User: The target is an acyltransferase from uncultured Amnibacterium sp.

Target sequence: MIRLRSLWYRLLVSLSTRGRVTFGPGAIVLKPELVQVARGARLVLEAGAVLNVGARVVVRDGVLRIGEGAYVGPHATLVAFTDVTIGPRALIGERVSIHSEDHGPAGDRDAFRVSPVVIGADVWLCAGTVVSKGSVVGAGSTVGANSFVRGEIPPGVLAAGAPARVVRQLVP

Starting nanobody, numbered sequentially along the chain: QVQLVESGGALVQPGGSLRLSCAASGFTLSNAYVRWYRQAPGKEREWVAGMFPDIDLTSYEDSVKGRFTISRDDARNTVYLQMNSLKPEDTAVYYCNVILGGQYWGQGTQVTVSS

Backbone model:
Amino acid sequence: MIRLRSLWYRLLVSLSTRGRVTFGPGAIVLKPELVQVARGARLVLEAGAVLNVGARVVVRDGVLRIGEGAYVGPHATLVAFTDVTIGPRALIGERVSIHSEDHGPAGDRDAFRVSPVVIGADVWLCAGTVVSKGSVVGAGSTVGANSFVRGEIPPGVLAAGAPARVVRQLVP
Amino acid sequence: QVQLVESGGALVQPGGSLRLSCAASGFTLSNAYVRWYRQAPGKEREWVAGMFPDIDLTSYEDSVKGRFTISRDDARNTVYLQMNSLKPEDTAVYYCNVILGGQYWGQGTQVTVSS
């Protein structure tokens, strides 16, 4: 039974994270590859949020929030070294990678530069997109497959490329 | 082209029942993650119910659990929301939503629950 398997994975995630995860009503977790939530950090799945198979979720600090009805596609990677917010109804495509950290160009491998990531409501990050620290993707925008997002994407646009840039406005 | 058309919205009294329909064209619903959302006046659109393609995985927002049932009819390529024991706070425009590669929305159907 698929419903029983989701309840099982929610239990396993709760145990392995020592209860540092919150599940809203109807939240669904399918078999994840990895879920780690450090002491003092939190993972939040709001009502109706979905974490699909093969997801890798690592929360080292801050809160990683998956908003109401947001859908995280198969094999996505979500890494929070500070706050990462995925807005309501956002669609995170398969193999999307979201990171709130990097090592920096000259960096110490044990030192991370962090900046919060905000994915707005109703955003669609198409398959294979990479989102770097400090990115803000405005509500209702679509980011084309295999794009690299850094900085800000305005709301209501189609953006694509590496680095992603606005291609056109989307119909409101 | 994918199209979603909701229908069945009406004015009903508290305690009444209503069945909403979402007819799809341009793809087969059996492969899609289907959801219902609603938007009350002055409020954000909120998730109500969801259904994965393999039928046995449905989920509901707490305030509708036990009252609303999401289902589908593959022969008609249509998903339904059966709404029972309706309350004034269920008053909203109801939207069908589909995830299949991308995300698609219908235009919505108005449900009003009033004495």

All structures and binding outcomes here are computed predictions, with no experiments behind them.

How is predicted binding affected by Asp54→Ser/Ile55→Gln in the nanobody?

Model: Very negatively, compared with the starting design. Neither original residue, both in CDR2, touches the target steadily, yet the variant has no reliable pose. The loop's shape may change, but contacts don't explain the loss.

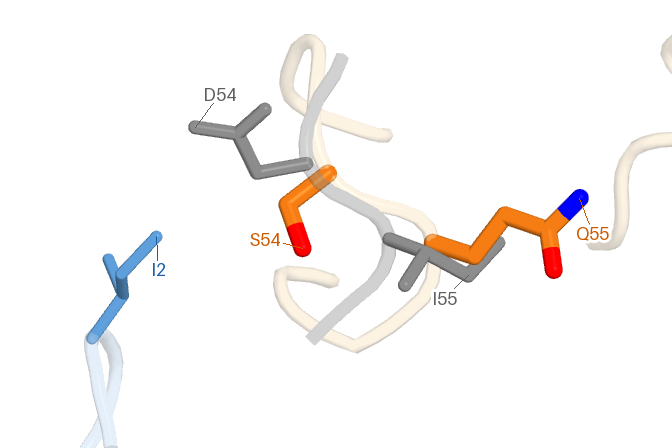
Asp54→Ser/Ile55→Gln overlaid on the earlier pose near target Ile2, with old side chains gray, new ones orange and target residues blue. These views use one predicted model apiece and draw its polar contacts as dashes; only those that persist from model to model count as bonds in the text.

User: Does binding survive Asp54→Trp intact?

Model: No, it is predicted to weaken sharply, with no convincing pose. Both variants lacking Asp54 fare badly, so this aspartate may support CDR2 without directly gripping the target.

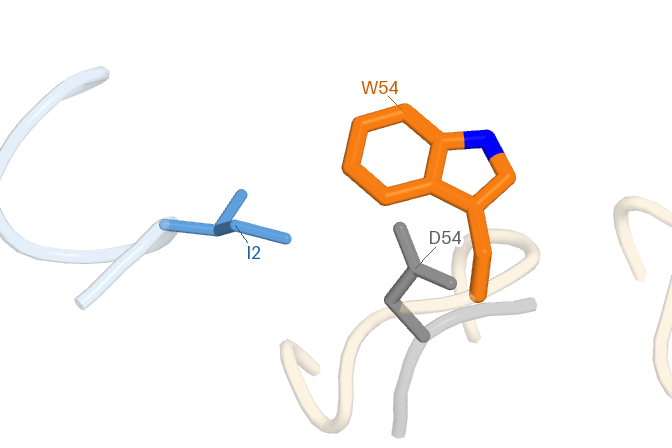
Asp54→Trp overlaid on the earlier pose, near target Ile2.

User: Does Gly101→Ser undermine what the best design so far does well?

Model: No, it keeps pace in the predictions. Either residue at this CDR3 position only grazes target Leu91 and Trp124. The nanobody's Phe52 loses its packing against target Ile28, Val50 and Tyr71, curiously at no clear cost. The starting design stays.

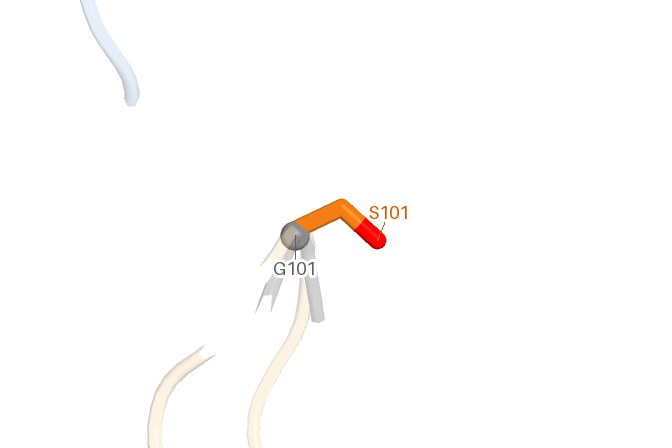
Gly101→Ser, with no target residue close enough to draw.

User: What is the expected binding outcome of Ala32→Gly/Tyr33→Phe?

Model: Probably diminished binding. In CDR1, Ala32 has no steady contact, while Tyr33 rests against target Val50 and Tyr71. The variant cannot be placed with confidence. Glycine could loosen the loop and phenylalanine lacks a hydroxyl, but their effects aren't separable here.

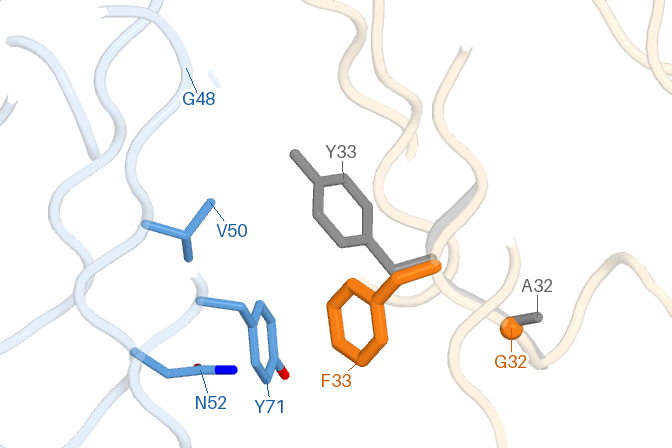
Ala32→Gly/Tyr33→Phe overlaid on the earlier pose, near target Val50 and Tyr71.

User: Is the Ser59→Leu/Gly101→Ala variant predicted to strengthen or weaken binding?

Model: It is predicted to weaken it greatly, leaving no dependable pose. Ser59 in CDR2 lies against target Gly26, where a greasy leucine may fit poorly. Position 101 tolerates serine, which casts suspicion on the leucine, though alanine isn't cleared.

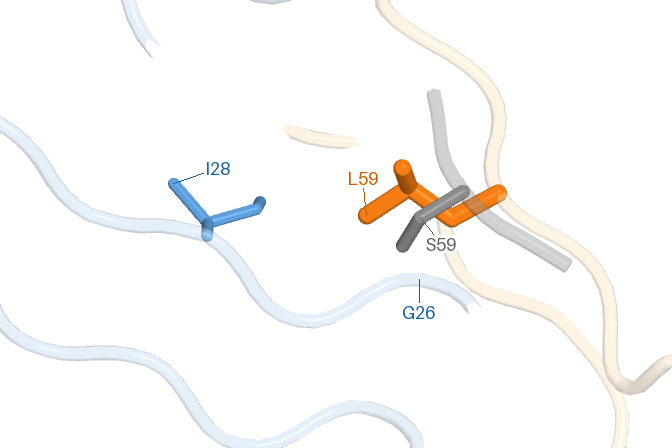
Ser59→Leu beside target Gly26 and Ile28.

User: Is Leu57→Trp likely to be harmful to binding?

Model: Yes, likely very harmful. Leu57 in CDR2 nestles against target Ile2, Arg3 and Ile28, and with tryptophan no trustworthy pose emerges. The large, rigid ring may not fit a space that suits leucine.

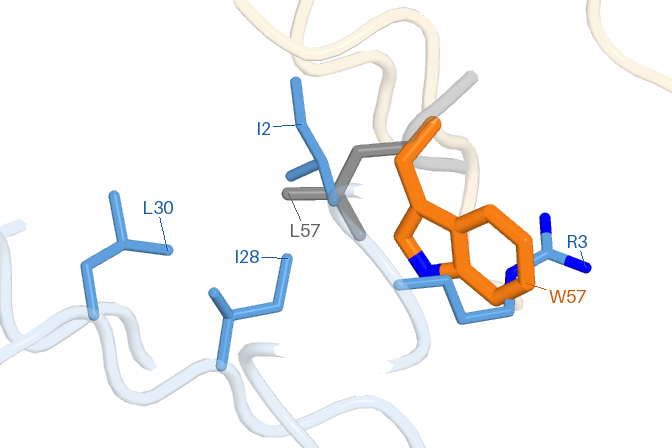
Leu57→Trp overlaid on the earlier pose, near target Ile2, Arg3 and Ile28.

User: How is predicted binding affected by Pro53→Ile/Ile55→Gln?

Model: Very positively, making this the best design so far. Position 53 has no steady target contact before or after, but Gln55 now packs against target Ile2. The nanobody's Glu46 also no longer sits near target Glu68, presumably easing repulsion.

Gln55 also appears in the poor variant with Ser54, so it is no guarantee of a gain. Replacing the rigid proline may let CDR2 settle differently, but neither substitution is tested alone. Both carry forward.

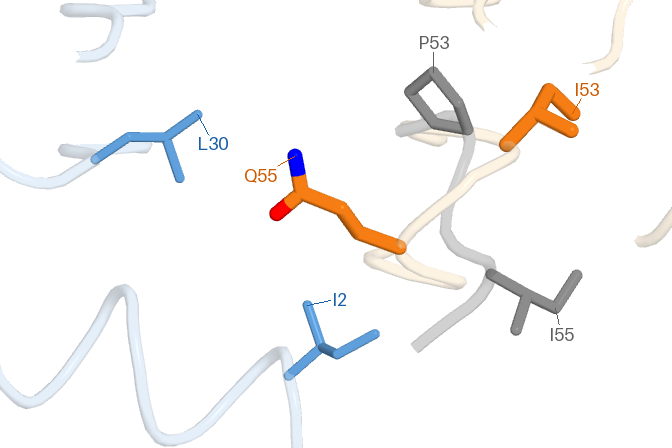
Pro53→Ile/Ile55→Gln near target Ile2 and Leu30, with the old binder overlaid on the new pose.

User: Does binding survive Tyr33→Phe intact on this new background?

Model: No, it is predicted to weaken greatly. Phenylalanine still packs against target Val50 and Tyr71, but the nanobody's Glu46 is again close to target Glu68. Only a hydroxyl is removed, so it may help position the nanobody, although no hydrogen bond from it is evident.

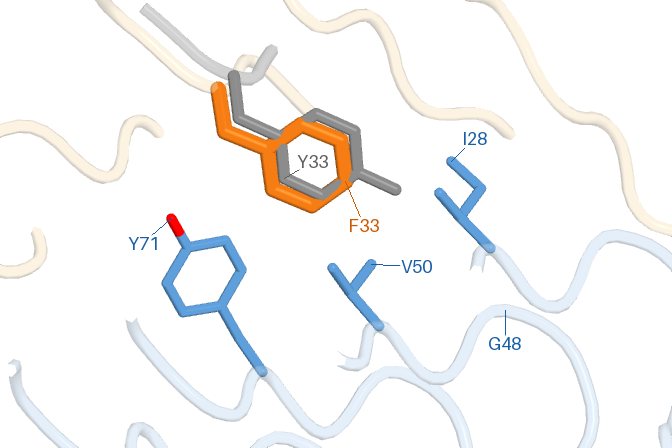
Tyr33→Phe beside target Val50 and Tyr71.

User: Does Tyr33→Phe/Phe52→Leu undermine the best design so far?

Model: Yes, it undermines predicted binding. Phe52 in CDR2 covers target Ile28, Val50 and Tyr71, whereas leucine merely brushes target Leu30. Phe33 keeps its contacts and adds target Ile28, while the nanobody's Gln55 leaves target Ile2. The setback is milder than with Phe33 alone, so it can't simply be blamed on leucine.

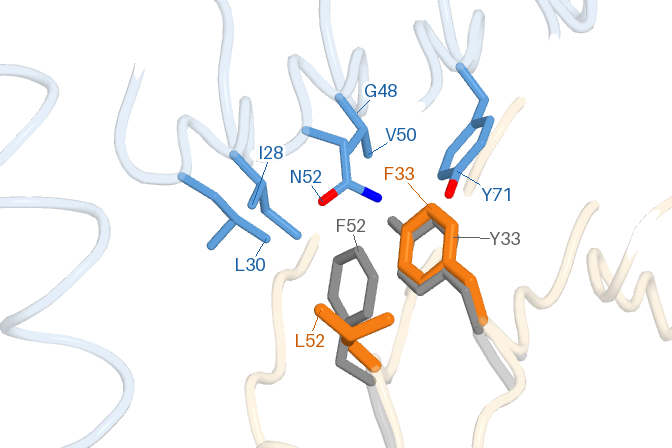
Tyr33→Phe/Phe52→Leu near target Ile28, Leu30, Val50 and Tyr71.

User: What is the expected binding outcome of Tyr33→Trp/Ser59→Thr?

Model: Probably much diminished binding, with no credible pose. Tryptophan adds bulk where Tyr33 meets target Val50 and Tyr71, and threonine adds a branch where Ser59 now meets target Gly26 and Ile28. Either could disturb the fit.

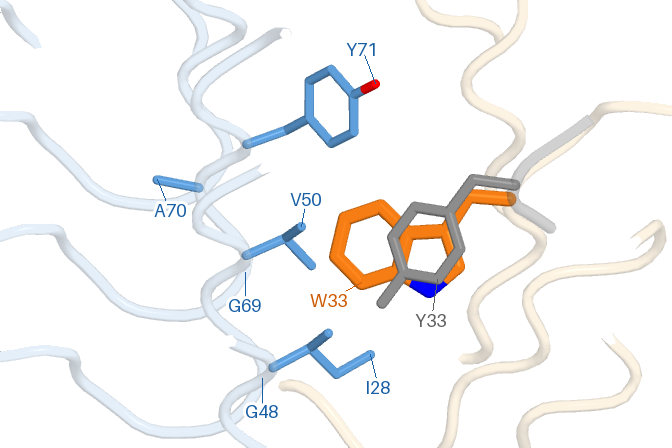
Tyr33→Trp near target Ile28, Val50 and Tyr71.

User: Is the Leu57→Phe variant predicted to strengthen or weaken binding?

Model: It is predicted to weaken it severely. Leucine's packing against target Ile2, Arg3 and Ile28 gives way to an uncertain pose. Together with the tryptophan result, this suggests that aromatic rings are the wrong shape here, even though they are hydrophobic.

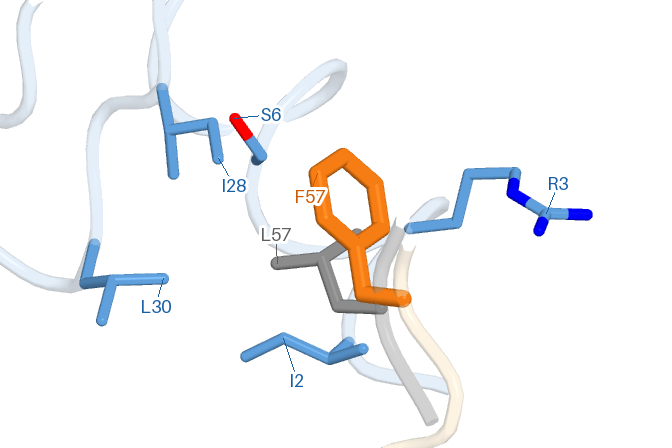
Leu57→Phe near target Ile2, Arg3 and Ile28.

User: Is Ser59→Glu likely to be harmful to binding?

Model: No, likely beneficial. Glutamate keeps serine's packing against target Gly26 and Ile28 and adds a salt bridge to target Arg10. Its reach and negative charge, which leucine and threonine lack, plausibly explain the gain. The nanobody's Tyr33 also picks up target Ile28, and its Thr58 regains a hydrogen bond to target Arg3 seen in the starting design. Glu59 joins Ile53 and Gln55 in the best design so far.

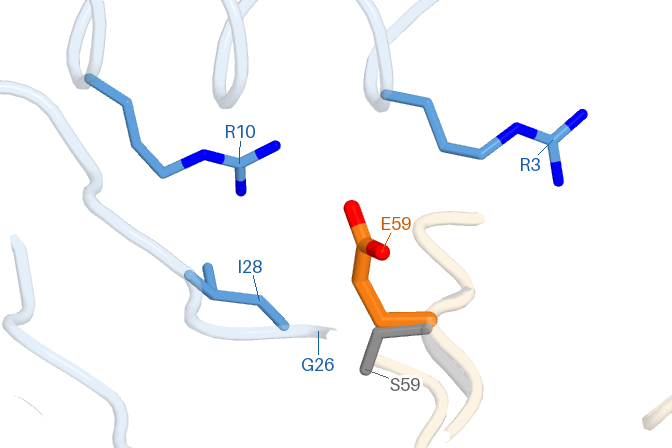
Ser59→Glu with target Arg10, Gly26 and Ile28.

User: How is predicted binding affected by Phe52→Ala/Thr58→Ser?

Model: Very negatively, and the pose becomes unreliable. Alanine removes the ring covering target Ile28, Val50 and Tyr71. Serine keeps a hydroxyl but lacks the methyl that may steady Thr58 in its hydrogen bond to target Arg3. Either CDR2 change could contribute.

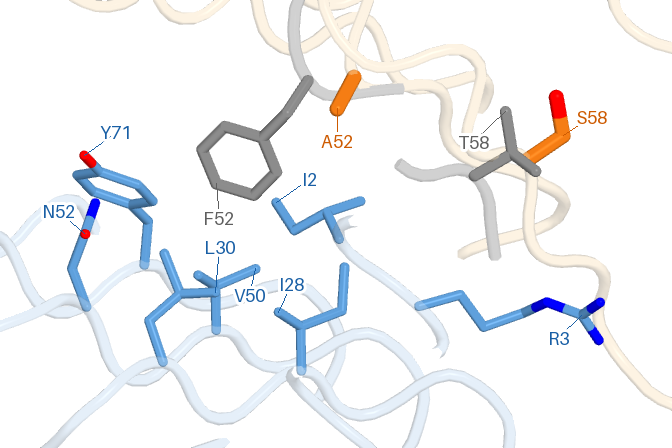
Phe52→Ala/Thr58→Ser near target Arg3, Ile28, Val50 and Tyr71.

User: Does binding survive Leu57→Arg/Thr58→Ser intact?

Model: No, it is predicted to weaken greatly. Arg57 keeps contact with target Arg3 but loses target Ile2 and Ile28, and Ser58 only skims that arginine instead of hydrogen bonding. The nanobody's Glu59 loses its salt bridge and its Phe52 leaves target Tyr71, though its Arg45 gains packing on target Arg89. A positive charge probably suits this arginine-bearing helix poorly, but Ser58 may share the blame.

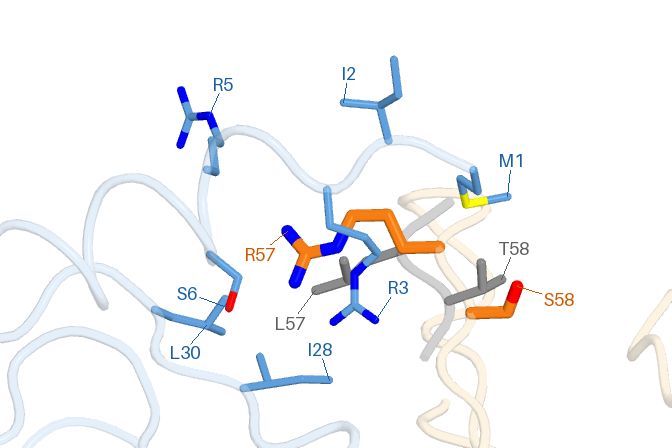
Leu57→Arg/Thr58→Ser near target Ile2, Arg3 and Ile28.

User: Does Ile99→Met/Gly101→Arg undermine the best design so far?

Model: Yes, it badly undermines predicted binding, and no clear pose remains. In CDR3, Ile99 packs against target Tyr71 and Leu91, while Gly101 hardly reaches target Leu91 and Trp124. Flexible methionine may pack less snugly, or arginine may crowd this hydrophobic edge. The best design so far stands.

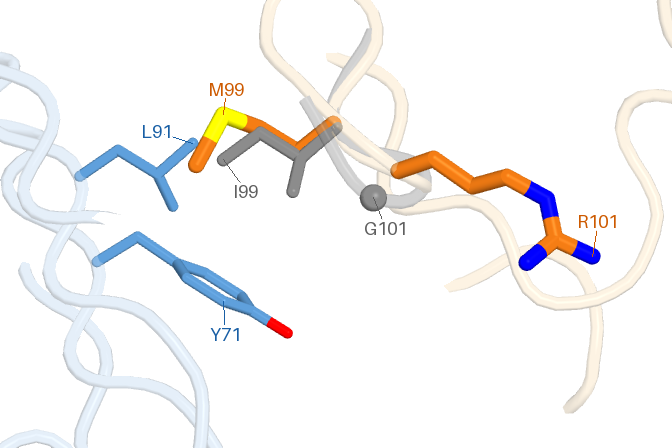
Ile99→Met/Gly101→Arg overlaid on the earlier pose, near target Tyr71 and Leu91.

User: Which design is best overall?

Model: The one carrying Pro53→Ile/Ile55→Gln/Ser59→Glu. Its predicted binding is far better than the start's, with moderate confidence in the interface.

Final sequence: QVQLVESGGALVQPGGSLRLSCAASGFTLSNAYVRWYRQAPGKEREWVAGMFIDQDLTEYEDSVKGRFTISRDDARNTVYLQMNSLKPEDTAVYYCNVILGGQYWGQGTQVTVSS

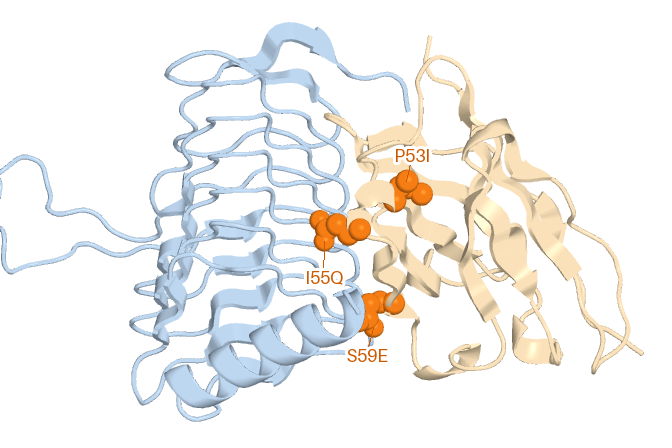
The final complex, with the target pale blue, the binder pale orange and side chains that differ from the start as orange spheres.

User: What does this target want from a binder?

Model: The predictions favor covering target Ile28, Val50, Tyr71 and Leu91 with the nanobody's aromatic Tyr33 and Phe52 and its branched Ile99. At the target's N-terminal helix, they favor an aliphatic leucine at nanobody position 57, a hydrogen-bonding threonine at 58 and a glutamate at 59 that reaches target Arg10. In the same loop, they favor Ile53 and Gln55 as a pair, with Asp54 retained.

The remaining modelled contacts are untested by substitution. The nanobody's Arg35 hydrogen bonds to the backbone of target Gly69, and its Tyr37, Arg45, Gln103 and Trp105 surround target Arg89. Its Trp47 lies on target Gly26, Ala47, Gly48 and Glu68, and its Asp62 on target Pro25.

The predictions argue against aromatic rings at nanobody position 57 and against losing Tyr33's hydroxyl. More tentatively, they disfavor a positive charge at 57, trimming Phe52 or Thr58, and poses that bring the nanobody's Glu46 close to target Glu68.